Target, a bacterial PD(D/E)XK endonuclease domain-containing protein: MEFRDSASYGKRQEYIAVAELLKHNFDVYMTLVDDQGIDCVIRINHTRYLDVQIKARSKQAIPKDWAYYPRLQVPEGRNNHFFILYSEGANSYWTFPSSDIIRLANEQGTNVSMNRTGDNAGKYAIRAAGYSTVNDKCTPFPRFDKYRDENGFALIK

Starting design, a 64-residue minibinder: SELEKIAKELAEIIVEEAGFSKRTEKSFYRFFKFLLKSAKKSGSKESLKELIEFLKIMLEILTN

Computed backbone of the complex, before any changes:
């Protein structure tokens, strides 16, 4: 993996999310190869390691997409896999256990969905915040507050 | 190696400035080593400039 490819503006936002994990004193190991959809591993202790996938959205995206995370490949049956979503525009992090993503997609009106047809069948999407053109503000949805920032980081255990 | 020494010095500086733990220092060392080795492997001047700019942003984040 070349750093030049890794230093693209979108990839830079993912590394900012890694820095935030380090700031919270997590024992983070970067993966050498990301072909399994795992960006880093968090070591809890010598027998418990968490697989983490990080998705970031920068302000270079259009504002309505600043907290929209499409086409997520979410593993089933895992209690040791998390998505960390970072939005520069919302200045927020969300930490979702993968099992919660699956559960929320099966509930109505949660802003979490799963594609049922086409090439993206079985992939999930999350919209974690709304953008208001009137207020020029990207506001986290309150229903995800238990996953947001410190509440979400507290789920990493 | 020289990159490992640089990564270690960067991690020590950040931990000292921000008051982080020794375990956090090891995690920063691993992360900086990863970034520096990736930039060296690319060999381009643009990759080094991007790394420097990113390190500035990261230091700002970590010291706030």
């Amino acid at each position: 993996m070349e750093f030049r490819d890794s230093a693209s503006y979108g990839k830079r936002q993912e590394y900012i999310a890694v820095a935030e994990l380090l700031k919270h004193n997590f024992d983070v190991y970067m993966t050498l190869v990301d072909d399994q959809g795992i960006d880093c591993v968090i070591r809890i202790n010598h027998t418990r390691y968490l697989d983490v996938q990080i998705k970031a959205r920068s302000k270079q995206a259009i504002p309505k997409d600043w907290a929209y995370y499409p086409r997520l490949q979410v593993p089933e049956g895992r209690n040791n896999h998390f998505f960390i979503l970072y939005s520069e525009g919302a200045n927020s992090y969300w930490t979702f256990p993968s099992s919660d993503i699956i559960r929320l997609a099966n509930e109505q009106g949660t802003n979490v969905s799963m594609n049922r047809t086409g090439d993206n069948a079985g992939k999930y999407a999350i919209r974690a915040a709304g953008y208001s053109t009137v207020n020029d503000k990207c506001t986290p949805f309150p229903r995800f507050d238990k996953y947001r920032d410190e509440n979400g980081f507290a789920l990493i255990k | 190696s020289e990159l490992e020494k640089i990564a270690k010095e960067l991690a020590e500086i950040i931990v000292e400035e921000a008051g982080f733990s020794k375990r956090t220092e090891k995690s920063f060392y691993r992360f900086f080593k990863f970034l520096l080795k990736s930039a060296k492997k690319s060999g381009s001047k643009e990759s080094l400039k991007e790394l420097i700019e990113f390190l500035k942003i990261m230091l700002e984040i970590l010291t706030n």

The target site runs from its N-terminal residues, along a helical face bearing Tyr15, Ile16, Ala19, Leu22 and Lys23, into a loop and a strand around Asp27. Every structure and binding effect here is computed rather than measured. Each variant is made from, and compared with, the best design so far, called the parent sequence.

## Position 24

The starting design has no reliable pose, so no contacts can be assigned to Thr24, in its second helix. Would mutating threonine 24 to arginine give a better binder?

Prediction: Yes, a better binder. Arg24 lies against the target's Asn25 and hydrogen-bonds to its backbone, probably helped by its greater reach. This variant becomes the parent sequence.

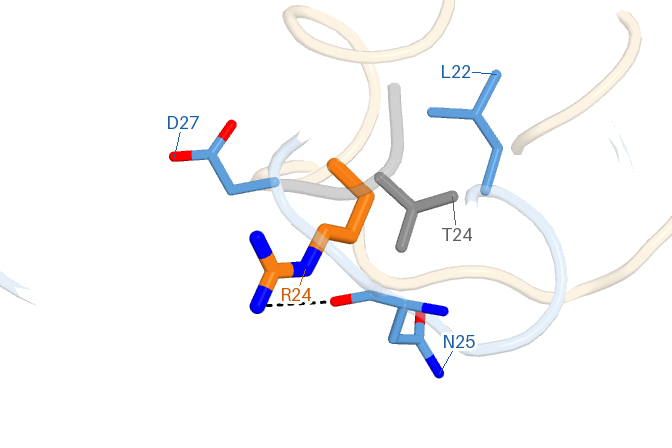
Threonine 24 to arginine near target Leu22, Asn25 and Asp27, with the old side chain gray, the new one orange and target residues blue. The close-ups each come from a single predicted structure, whose polar contacts are dashed; some don't hold up in repeat predictions, and the text doesn't count them.

## Position 42

Ser42, in the binder's second helix, grazes the target's Met1 and Glu2. What is the expected affinity change for serine 42 to phenylalanine?

Prediction: A large decrease. No dependable pose emerges, perhaps because there is too little room for a ring.

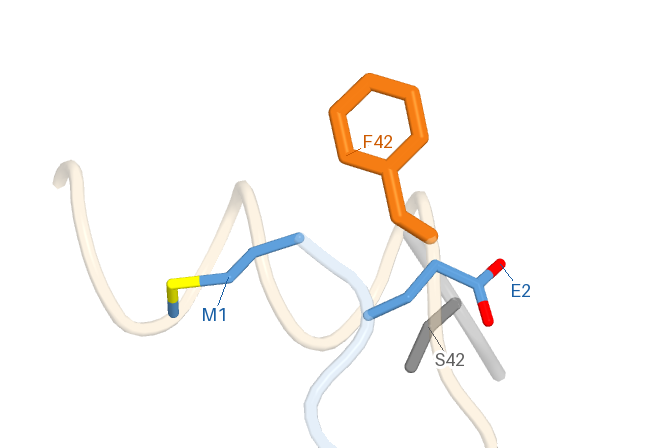
Serine 42 to phenylalanine, overlaid on the parent's pose, near target Met1 and Glu2.

## Position 46

Glu46, in the binder's third helix, rests against the target's Arg4. Would glutamate 46 to glutamine improve the binder?

Prediction: Probably not; it looks unchanged. Gln46 keeps no consistent target contact, suggesting that neither the charge nor the contact contributes much. Glutamate stays.

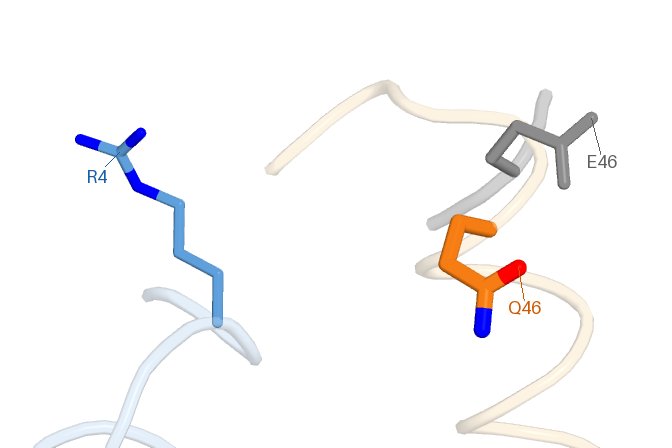
Glutamate 46 to glutamine near target Arg4.

## Positions 42 and 46

Binder Ser42 brushes target Met1 and Glu2, while binder Glu46 meets target Arg4. Up, down or flat: binding after serine 42 to asparagine plus glutamate 46 to methionine?

Prediction: Far down, with no reliable pose. Crowding at 42 would fit the phenylalanine result, but neither mutation is tested alone.

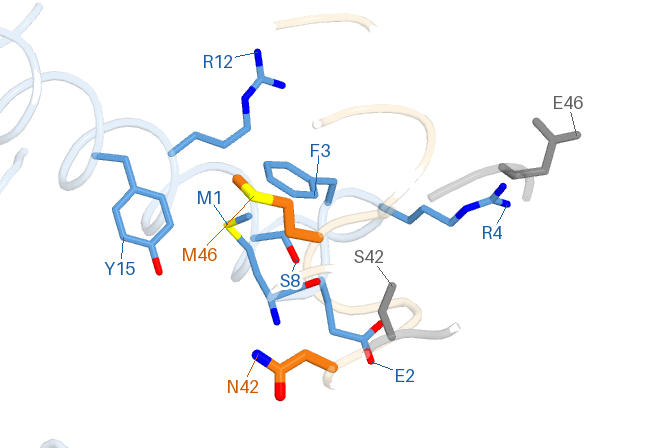
Serine 42 to asparagine and glutamate 46 to methionine, overlaid on the parent's pose, near target Met1, Glu2, Phe3 and Arg4.

## Positions 38 and 58

Ser38, in the binder's second helix, touches target Met1 and shares a backbone hydrogen bond with it. Met58, in the third, contacts target Ile16 and Ala19. Does serine 38 to glutamate plus methionine 58 to lysine weaken binding?

Prediction: Yes, it is much weaker, and the pose becomes uncertain. Both mutations put charge beside nonpolar side chains, and either could be responsible.

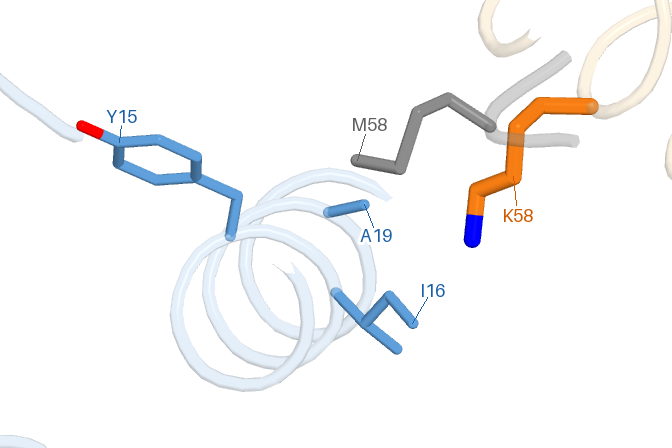
Methionine 58 to lysine, overlaid on the parent's pose, near target Tyr15, Ile16 and Ala19.

## Position 47

Ser47, in the binder's third helix, lightly touches the target's Met1, Phe3 and Arg4. Would ordering serine 47 to glutamate yield a better binder?

Prediction: No, a worse one. Glu47 settles against Arg4 without forming a salt bridge and no longer touches Met1 or Phe3. A small, neutral residue seems to suit this spot better.

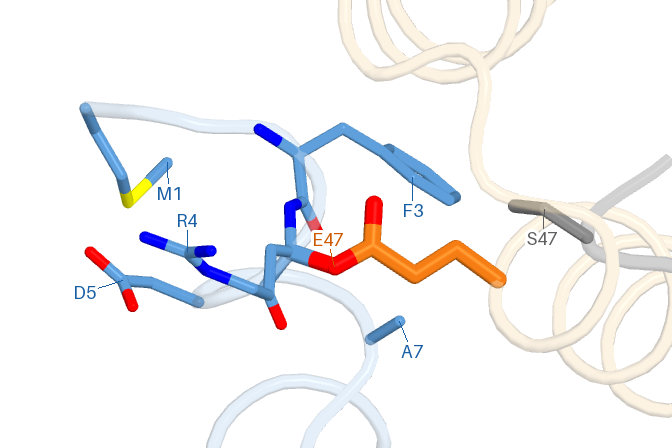
Serine 47 to glutamate near target Met1, Phe3 and Arg4.

## Position 62

Leu62, late in the binder's third helix, lies against target Ala19 and Lys23. How is affinity expected to change with leucine 62 to aspartate?

Prediction: A large decrease, leaving no trustworthy pose. Despite lysine's positive charge, this patch probably needs a nonpolar partner for Ala19 and the hydrocarbon stem of Lys23.

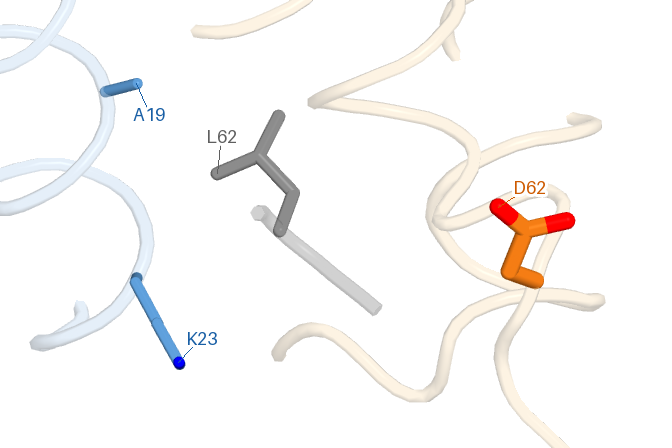
Leucine 62 to aspartate, overlaid on the parent's pose, near target Ala19 and Lys23.

## Position 51

Leu51, in the binder's third helix, sits against the target's Phe3. Would leucine 51 to methionine make the binder better?

Prediction: Probably not; it looks about the same. Met51 also contacts Phe3, whose ring apparently accepts either nonpolar partner. Leucine stays.

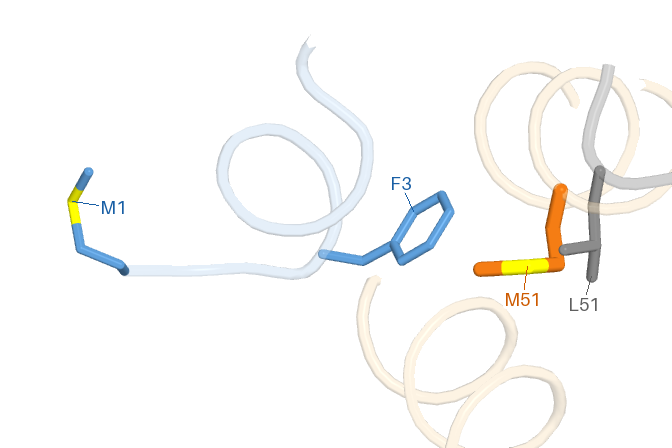
Leucine 51 to methionine near target Met1 and Phe3.

## Position 58

The binder's Met58 covers target Ile16 and Ala19. Does binding go up, go down or stay flat after methionine 58 to leucine?

Prediction: Up, by a wide margin. Leu58 contacts Ile16 but not Ala19, and binder Phe34 gains a contact with target Val33. Leucine is less flexible than methionine and may seat the helix more snugly, though the contacts alone do not explain so large a gain. This variant is the new parent sequence.

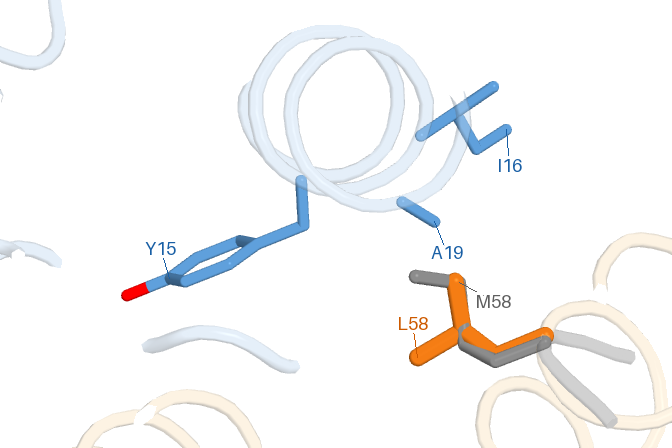
Methionine 58 to leucine near target Tyr15, Ile16 and Ala19.

## Position 53

Glu53, in the binder's third helix, has no consistent contact with the target. Does glutamate 53 to aspartate make a weaker binder?

Prediction: No, binding is essentially unchanged. Asp53 keeps the charge and likewise stays clear of the target, which probably explains the tolerance. Glutamate stays.

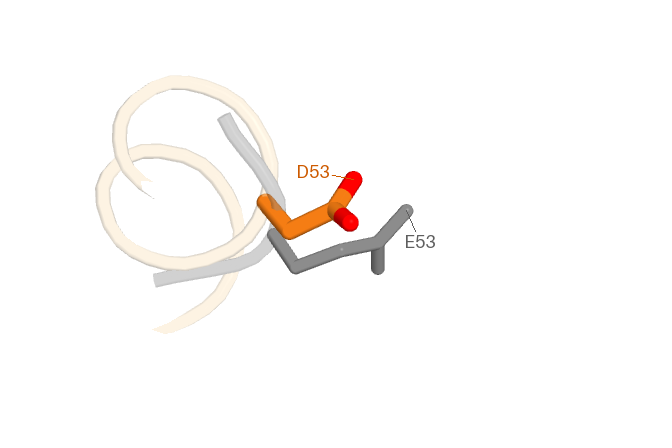
Glutamate 53 to aspartate, with no target residue close enough to draw.

## Position 27

Ser27, in the binder's second helix, hydrogen-bonds to the target's Asp27. Would ordering serine 27 to isoleucine give a better binder?

Prediction: No, a far worse binder, with no reliable pose. Isoleucine likely fits poorly because it places a branched, nonpolar group beside a carboxylate.

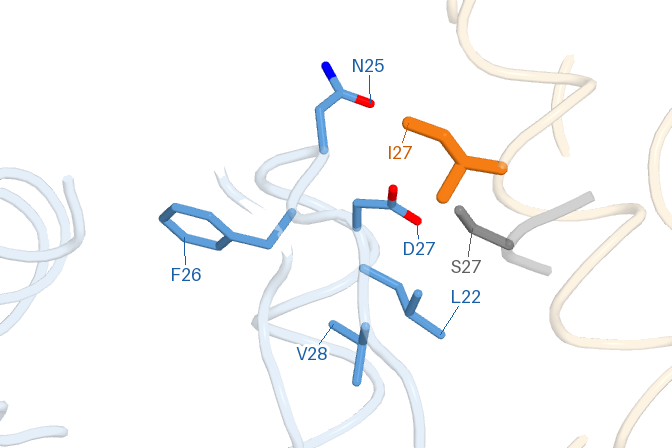
Serine 27 to isoleucine near target Leu22, Asp27 and Val28.

## Position 35

Leu35, in the binder's second helix, rests on the target's Tyr15. What affinity change is expected for leucine 35 to serine?

Prediction: A large decrease. The pose shifts, and Ser35 only skims target Met30. Binder Phe31 moves from target Tyr15 to Val28, and binder Phe34 meets target Tyr29. Binder Arg24 and Arg30 lose hydrogen bonds to the target backbone, and Arg30 ends up near the like-charged target Arg43. Nonpolar bulk against Tyr15 seems to hold this helix in place.

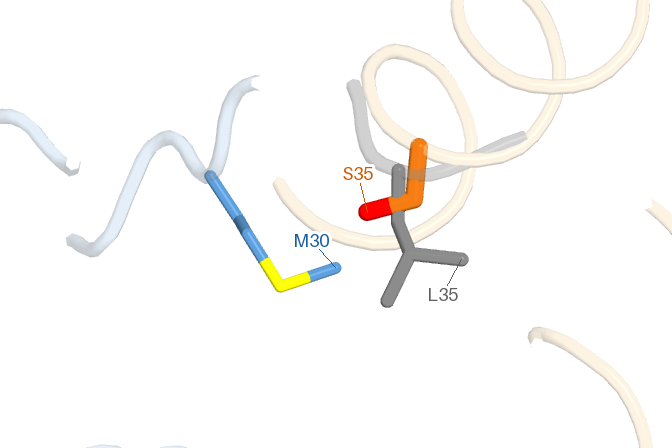
Leucine 35 to serine near target Met30, with the parent overlaid on the variant's pose.

## Positions 20 and 27

Phe20, in a binder loop, contacts target Lys23, and binder Ser27 hydrogen-bonds to target Asp27. Would phenylalanine 20 to tyrosine plus serine 27 to glutamine improve the binder?

Prediction: Probably, yes. Tyr20 only grazes Lys23, while Gln27 lies against Asp27 without the hydrogen bond. Binder Ile61 gains contact with target Ala19, and binder Arg24 loses a hydrogen bond to the backbone of target Phe26. These changes offer no clear explanation, and neither mutation can be credited alone. Both enter the parent sequence.

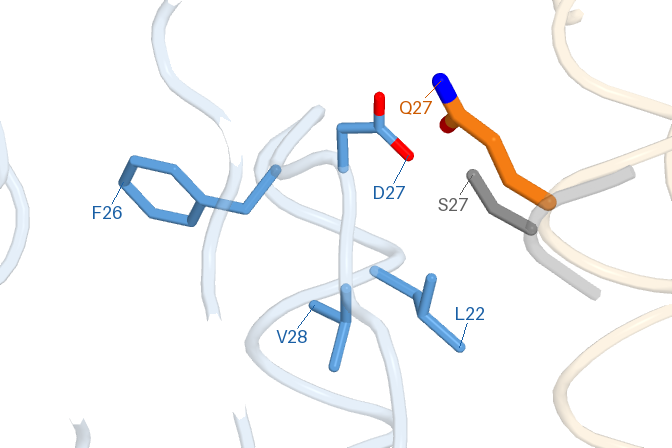
Serine 27 to glutamine near target Leu22, Asp27 and Val28.

## Position 27 revisited

The binder's Gln27 now rests against the target's Asp27. Up, down or flat: binding after glutamine 27 to isoleucine?

Prediction: Sharply down, again without a dependable pose. Since serine and glutamine are both accommodated, polarity or an unbranched shape seems to matter more than one particular hydrogen bond.

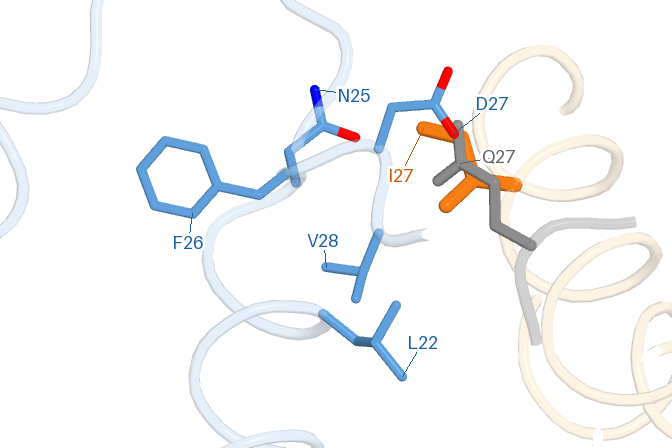
Glutamine 27 to isoleucine near target Leu22, Asp27 and Val28.

## Positions 38 and 62

Binder Ser38 touches target Met1, and binder Leu62 spans target Ala19 and Lys23. Does serine 38 to glutamine plus leucine 62 to isoleucine weaken binding?

Prediction: Yes, it is weaker. Gln38 leaves Met1 and brushes target Tyr15, while Ile62 keeps only Ala19. Binder Gln27 loses target Asp27. New contacts, from binder Glu50 to target Arg4 and from the backbone of binder Asn64 to Lys23, apparently do not compensate. This pair alone cannot show which mutation is responsible.

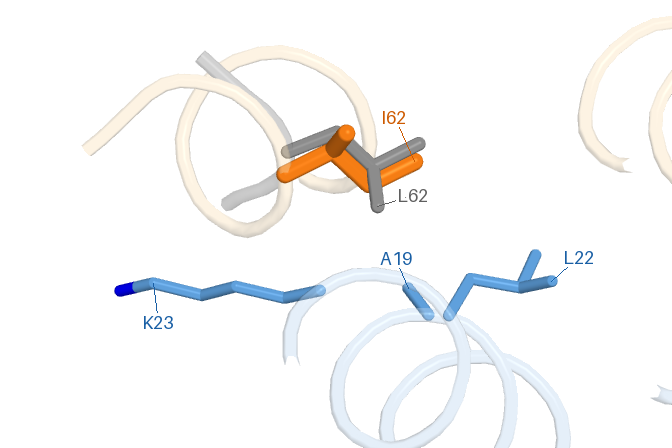
Leucine 62 to isoleucine near target Ala19, Leu22 and Lys23.

## Position 62 alone

In the parent sequence, Leu62 still contacts target Ala19 and Lys23. Would leucine 62 to isoleucine by itself give a better binder?

Prediction: No, a worse binder. Ile62 again touches only Ala19, and a backbone hydrogen bond to Lys23 passes from binder Ile61 to Asn64. Branching closer to the backbone probably shortens the side chain's reach. This mutation could account for the preceding decline, leaving the effect of Gln38 unresolved.

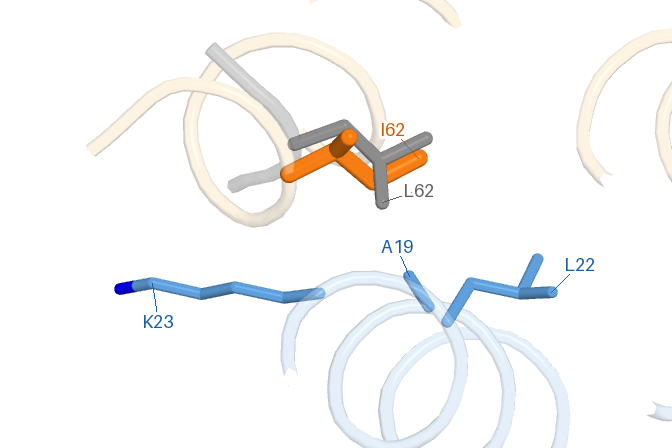
Leucine 62 to isoleucine, as a single mutation, near target Ala19, Leu22 and Lys23.

## The resulting design

The best design carries Tyr20, Arg24, Gln27 and Leu58. It has a confidently modelled interface and is predicted to bind far better than the starting design.

Final sequence: SELEKIAKELAEIIVEEAGYSKRREKQFYRFFKFLLKSAKKSGSKESLKELIEFLKILLEILTN

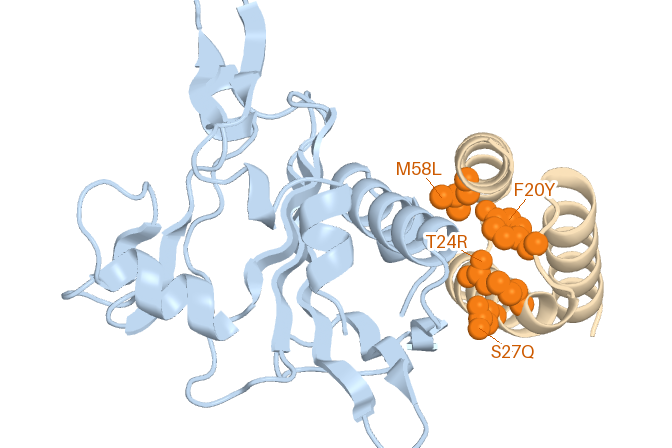
The final complex, with the target pale blue, the binder pale orange and side chains that differ from the start as orange spheres.

## What this target wants

The predictions favor a nonpolar core laid along the target's helix. Binder Phe31, Phe34, Leu35 and Phe54 surround target Tyr15, and binder Phe28 meets target Leu22. Binder Ile57, Leu58, Ile61 and Leu62 cover the stretch from target Ile16 to Lys23. Among these, only positions 35, 58 and 62 are tested, and leucine is favored at each.

Toward the target's strand, the predictions favor polar side chains. Binder Arg24 hydrogen-bonds to target Asn25 and the Leu22 backbone, and binder Gln27 meets target Asp27. The untested binder Arg30 forms a salt bridge with that same aspartate.

Around target Met1 and Phe3, the predictions favor keeping the binder's small serines at 42 and 47, and more tentatively at 38, with leucine or methionine at 51. The conservative changes at 46 and 53 make little predicted difference. The substitutions to avoid are isoleucine at 27, serine at 35, phenylalanine at 42, glutamate at 47, and aspartate or isoleucine at 62.